How can a small antibody domain hold on to a helical surface where oily side chains lie next to polar and charged ones? Burying hydrocarbon is generally favorable, but a polar group stripped of water needs a new partner, and everything has to fit. The target here is the crossover junction endonuclease MUS81 from fabids, possibly a single domain of it, and the binder is a 120-residue nanobody. All the structures and outcomes that follow are computed predictions about the interface, not measurements.

Target sequence: MTVSDVFSIQLMQVPQVTEEVALAVLDLYPTLLSLARAYSLLESDVAAQEEMLRTQSNNVVNAGASKNIFHLVWGN

Starting nanobody: QVQLQESGGGLVQAGGSLRLSCAASGSVSKIIMTGWYRQAPGKQRELLASINIAGFEYYADSVKDRFTISRDNAKNTVYLQINSLKPEDTAVYYCNSIIASRRRRPDEYWGQGTQVTVSS

Residues are numbered sequentially along each chain, not by an antibody scheme. CDR1, CDR2 and CDR3 are the nanobody's binding loops. Every substitution is made in the binder and compared with the reference, the best design so far, which begins as the starting nanobody.

Problem 1. Would Tyr58Val, in CDR2, be a gain or a loss for predicted binding?

Solution. A gain. Valine keeps the tyrosine's contacts with target Met1, Val6 and Ile9, while binder Leu47 picks up target Val3 and binder Ile53 picks up target Val73. A compact, branched side chain may let the nanobody settle more closely against this nonpolar patch. Val58 is carried forward.

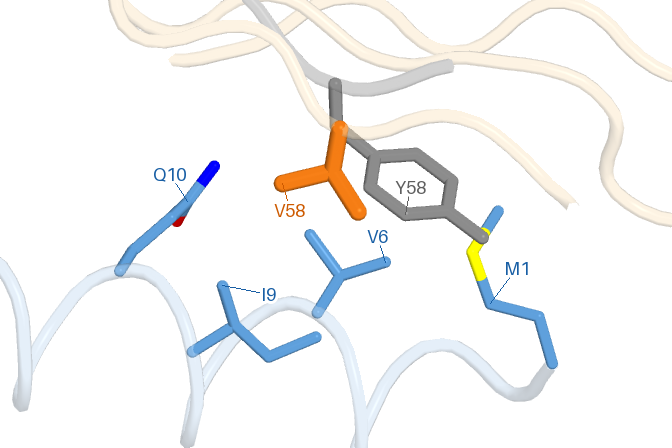
Tyr58Val near target Met1, Val6, Ile9 and Gln10, with the old side chain gray, the new one orange and target residues blue. Throughout, dashed lines are the polar contacts of just the one model drawn; some don't hold up in repeat predictions, and the text doesn't count them.

Problem 2. Is Asn52Ile + Pro106Val modelled as a stronger binder than the reference, or a weaker one?

Solution. A stronger one. In CDR2, Asn52 meets only target Gln10, whereas isoleucine also reaches Leu32 and Leu72, natural partners for hydrocarbon. In CDR3, Val106 gives up the proline's contact with target Ser40 but keeps Ala36, Arg37 and Trp74, including a backbone hydrogen bond to Arg37. Binder Arg105 no longer crowds the like-charged Arg37, and binder Arg104 forms a salt bridge with target Glu43. The credit cannot be divided, and both substitutions join the reference.

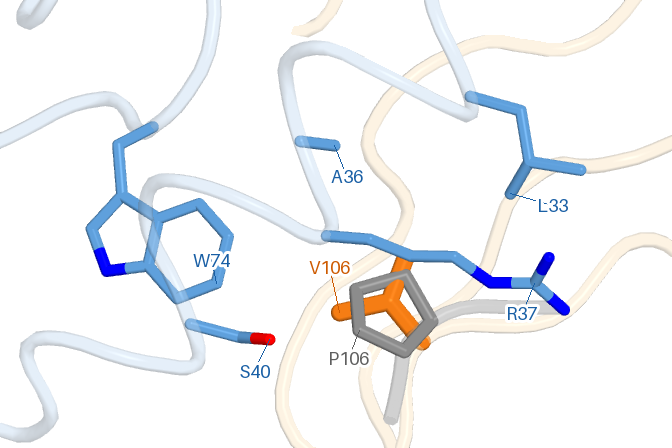
Pro106Val beside target Ala36, Arg37, Ser40 and Trp74.

Problem 3. Is the CDR2 variant Ile53Arg expected to bind worse?

Solution. Yes, far worse. Ile53 rests against target Val73, Trp74 and Gly75. With arginine, the complex cannot be modelled reliably, so there are no new contacts to inspect. A long, charged side chain is plausibly a poor match for this uncharged spot.

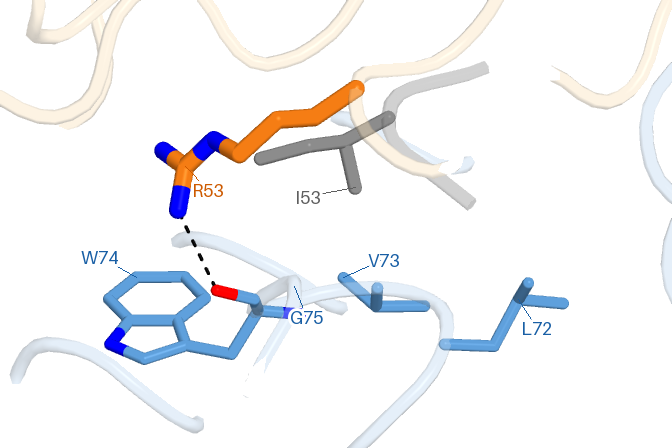
Ile53Arg with target Leu72, Val73, Trp74 and Gly75.

Problem 4. Would Ile32Gln + Met33Ser, both in CDR1, be a predicted gain or loss?

Solution. Neither one. Binder Ile32 lies against target Leu32, Val73 and Trp74. Glutamine leaves Leu32, stays against Trp74 and hydrogen-bonds to the backbone of Val73 and Trp74. Serine, like the methionine before it, touches target Leu32. The new hydrogen bonds may offset lost nonpolar contact, including that between binder Ile53 and Trp74. The reference is unchanged.

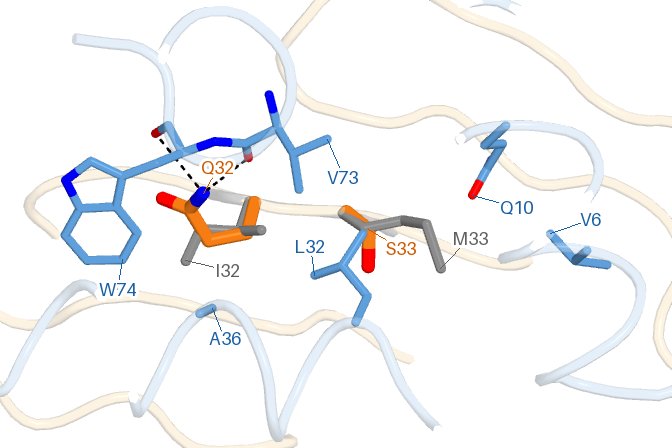
Ile32Gln + Met33Ser near target Leu32, Val73 and Trp74.

Problem 5. Which better describes Ile32Val + Asp107Tyr in the predictions: a stronger binder or a weaker one?

Solution. A weaker one. Valine keeps target Leu32 and Trp74 but trades Val73 for Ala36. In CDR3, Asp107 forms a salt bridge with target Arg37, while the neutral tyrosine only grazes Leu33 and Arg37. Losing the charge pair is a likely cost, though the valine may contribute too.

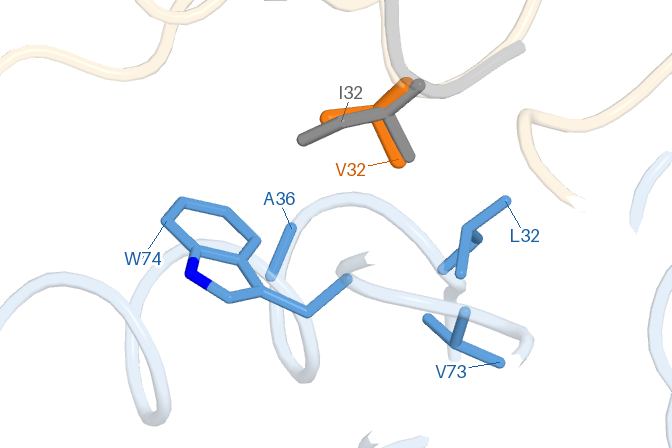
Ile32Val among target Leu32, Ala36, Val73 and Trp74.

Problem 6. Is Lys30Tyr + Arg104Asn predicted to bind worse?

Solution. Yes, much worse. In CDR1, Lys30 lies along target Trp74 and hydrogen-bonds to its backbone; tyrosine still touches and hydrogen-bonds to that residue. Asn104 stays beside target Glu43 but cannot make the arginine's salt bridge, and binder Val106 loses Trp74. Both substitutions remove a positive charge, and either could be responsible.

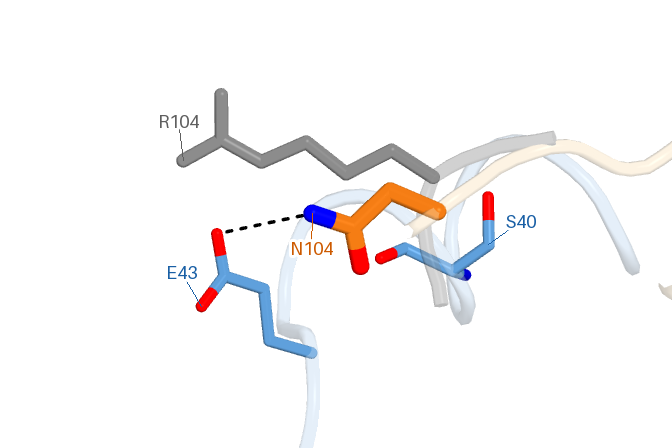
Arg104Asn next to target Ser40 and Glu43.

Problem 7. Would Ile32Arg + Ile52Phe be a gain or a loss for computed binding?

Solution. A loss. Phe52 keeps the isoleucine's partners, target Gln10, Leu32 and Leu72. Arg32 leaves target Leu32 and Val73, keeps Trp74 and hydrogen-bonds to its backbone, while binder Lys30 loses Trp74 altogether. The arginine may simply displace the lysine. New contacts elsewhere, such as binder Phe56 with target Pro15, do not appear to compensate.

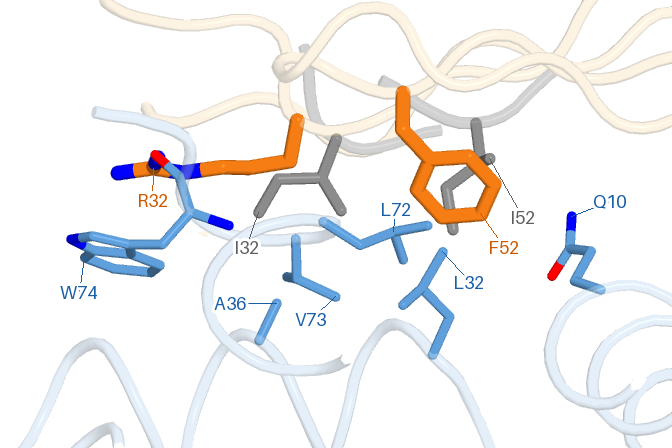
Ile32Arg + Ile52Phe with target Gln10, Leu32, Leu72, Val73 and Trp74.

Problem 8. Should Ile52Val + Arg103Lys be a stronger or a weaker binder, by prediction?

Solution. A weaker one. Valine, one carbon shorter than isoleucine, keeps target Gln10 but falls short of Leu32 and Leu72. Position 103 in CDR3 has no lasting target contact as either arginine or lysine. That makes the lost leucine contacts the likelier cause, although the pair does not prove it.

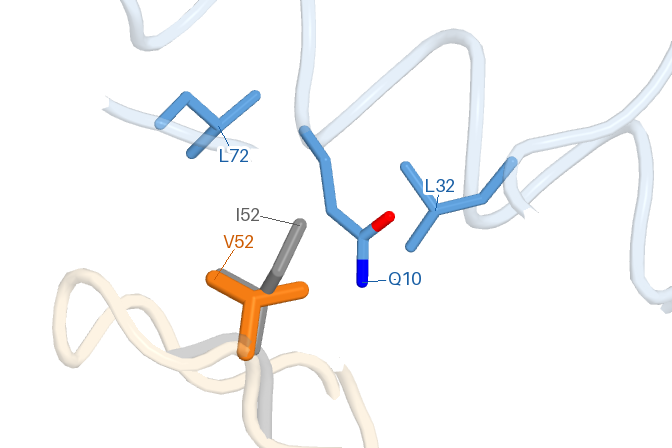
Ile52Val facing target Gln10, Leu32 and Leu72.

Problem 9. Is Arg103Lys + Val106Tyr expected to bind worse?

Solution. Yes, by a wide margin. No dependable model of the complex emerges. In the reference, Val106 sits among target Ala36, Arg37 and Trp74, and a tyrosine ring may be too large for that space. Lys103 also appears in the milder loss of trial 8, which points toward the tyrosine without isolating it.

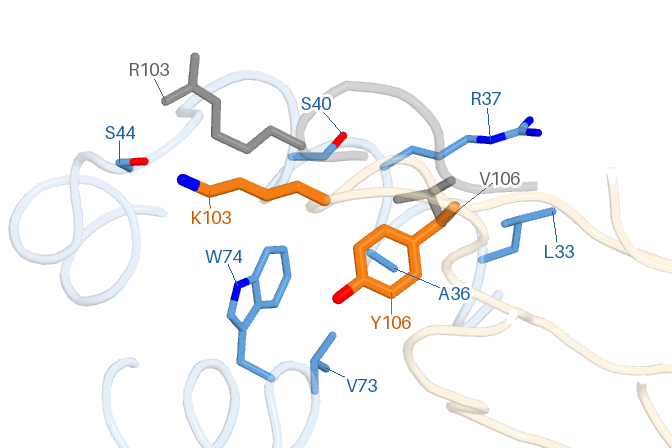
Val106Tyr + Arg103Lys near target Ala36, Arg37, Ser40 and Trp74.

Problem 10. Would Ile51Leu + Val58Arg be a modelled gain or loss?

Solution. A large loss. Position 51 in CDR2 makes no consistent target contact before or after. Val58, which in the current reference touches target Val6, Ile9 and Gln10, gives way to an arginine touching Ile9 and Gln13. Binder Ile52 loses target Gln10 and binder Leu47 loses target Met1, although binder Tyr37 gains a hydrogen bond to the Met1 backbone. A bulky charge probably unsettles this patch, but Leu51 could also alter the loop.

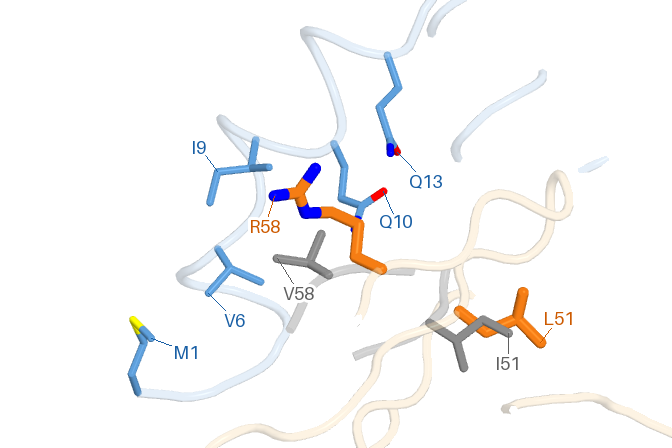
Val58Arg + Ile51Leu near target Val6, Ile9, Gln10 and Gln13.

Problem 11. Is Ile52Asn + Val58Tyr computed to be a stronger binder or a weaker one?

Solution. A weaker one. Both positions return to their starting residues. Asn52 keeps target Gln10 but loses Leu32 and Leu72, Tyr58 keeps Val6 and Ile9 but loses Gln10, and binder Ile53 slips off target Val73. The result fits a preference for branched hydrocarbon side chains here, without separating the two positions.

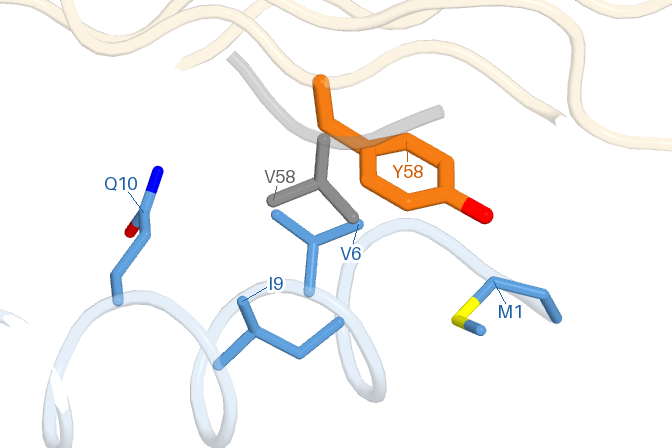
Val58Tyr beside target Met1, Val6, Ile9 and Gln10.

Problem 12. Is Val58Tyr alone predicted to bind worse?

Solution. Yes, worse. The ring touches target Met1 and Val6 in place of valine's Val6, Ile9 and Gln10, and binder Leu47 loses Met1. This single substitution supports trial 1: the smaller side chain seems to fit better against the target helix.

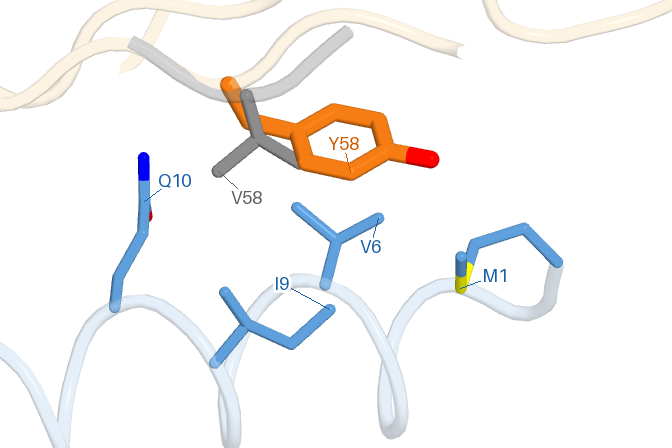
Val58Tyr with target Met1, Val6, Ile9 and Gln10.

Problem 13. Would Ile32Val + Val58Tyr be a gain or a loss for expected binding?

Solution. A large loss. Tyr58 again shifts to target Met1 and Val6, and Val32 again exchanges target Val73 for Ala36. Since the tyrosine alone costs less, shortening binder residue 32 appears to add a penalty of its own, at least in this combination, perhaps through the missing Val73 contact.

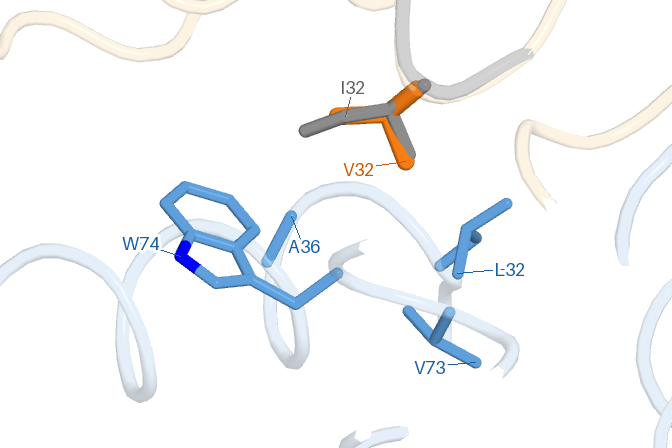
Ile32Val near target Leu32, Ala36, Val73 and Trp74.

Problem 14. Which better describes the CDR2 variant Ser50Gly as modelled: a stronger binder or a weaker one?

Solution. A much weaker one. Serine only brushes target Val6 and Gln10, and glycine makes no lasting contact. So small a change in contacts does not explain the drop. Glycine might loosen the backbone that supports the loop, but that is conjecture.

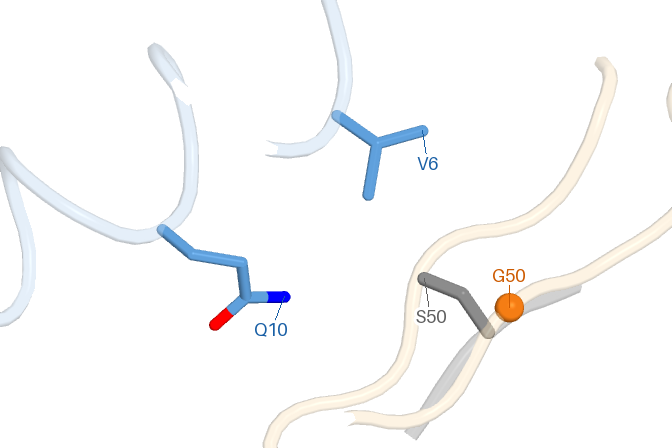
Ser50Gly opposite target Val6 and Gln10.

Problem 15. Is Val58Leu expected to bind worse?

Solution. Yes, worse. Leucine keeps target Val6 and Ile9 but loses Gln10, as does binder Ile52. Being nonpolar is evidently not enough. Tyrosine, arginine and leucine are all larger than valine, which suggests that space is limited here.

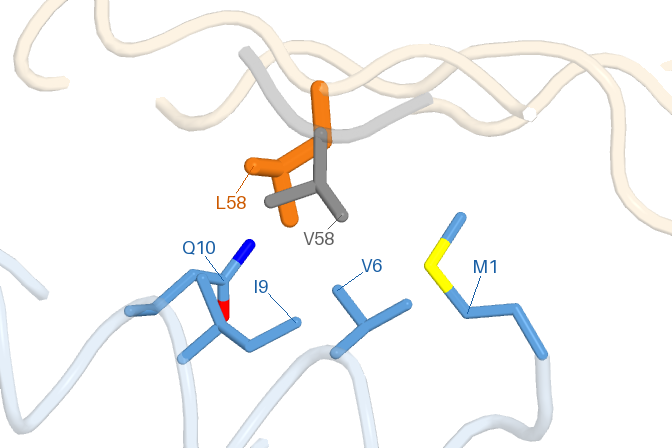
Val58Leu against target Val6, Ile9 and Gln10.

Problem 16. Would Met33Phe + Glu57Arg be a predicted gain or loss?

Solution. A gain. In the reference, binder Met33 touches only target Leu32. Phenylalanine spans Leu32 and Val6, although binder Ile32 lets go of Leu32. In CDR2, Glu57 has no regular target contact, and arginine just skims Gln10. The ring may fill nonpolar space between target helices, but the charge reversal could also help. Both substitutions enter the reference.

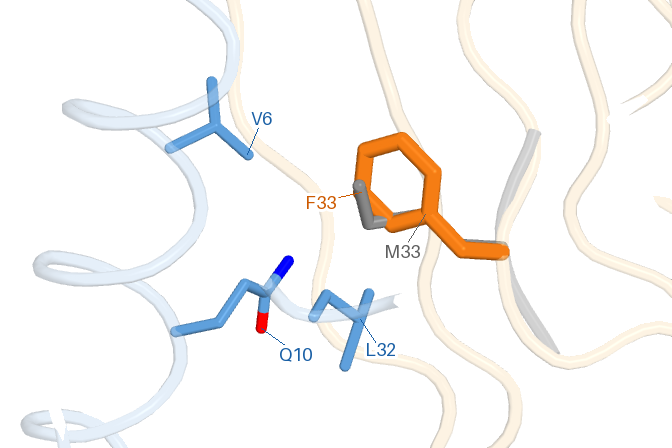
Met33Phe among target Val6, Gln10 and Leu32.

Problem 17. Is Ile52Val + Asp107Leu predicted to be a stronger binder or a weaker one?

Solution. A weaker one. Val52 again misses target Leu32 and Leu72, keeping only Gln10. Leu107 gives up the salt bridge with target Arg37 and makes only glancing contact with it and Leu33. Binder Phe33 also loses target Val6, while binder Ile32 regains target Leu32. Either substitution could account for the decline, and neither is kept.

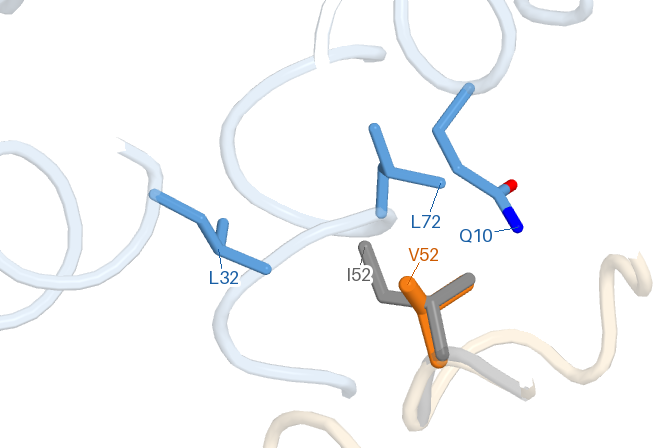
Ile52Val near target Gln10, Leu32 and Leu72.

The best design overall comes from trial 16 and carries Met33Phe + Asn52Ile + Glu57Arg + Tyr58Val + Pro106Val. It is predicted to bind far better than the starting nanobody, and its interface is modelled with confidence.

Best sequence: QVQLQESGGGLVQAGGSLRLSCAASGSVSKIIFTGWYRQAPGKQRELLASIIIAGFRVYADSVKDRFTISRDNAKNTVYLQINSLKPEDTAVYYCNSIIASRRRRVDEYWGQGTQVTVSS

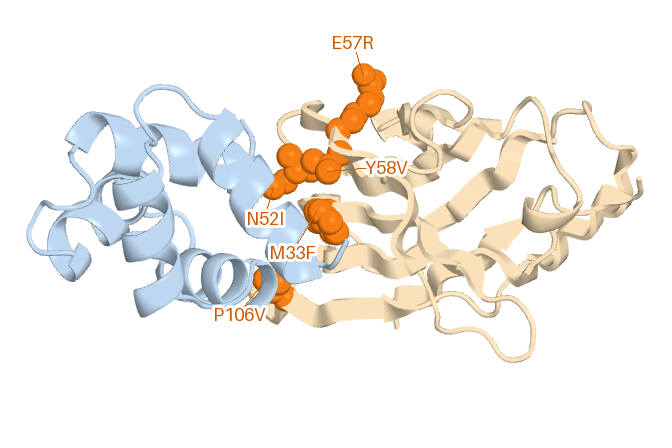
The whole final complex, with the target pale blue, the binder pale orange and side chains that differ from the start as orange spheres.

What, then, does this target want? The predictions favor a well-fitted nonpolar center. Binder position 58 does best with a small valine against target Val6, Ile9 and Gln10, and position 52 with an isoleucine long enough to reach target Leu32 and Leu72. Phe33, favored together with Arg57, spans target Val6 and Leu32. Binder Ile32 and Ile53 cover target Val73 and Trp74, though a hydrogen-bonding glutamine at 32 is tolerated alongside Ser33. Binder Val106 fits among target Ala36, Arg37 and Trp74, with binder Leu47, Ala54, Phe56 and Ile98 completing the nonpolar surface.

Around that center, the predictions favor keeping matched polar partners: binder Lys30 with the backbone of target Trp74, binder Arg104 with target Glu43, and binder Asp107 with target Arg37. Single substitutions argue against arginine at 53, glycine at 50, and leucine or tyrosine at 58. Less directly, paired substitutions argue against valine at 32 or 52, arginine at 32 or 58, tyrosine at 106, and removing either salt bridge.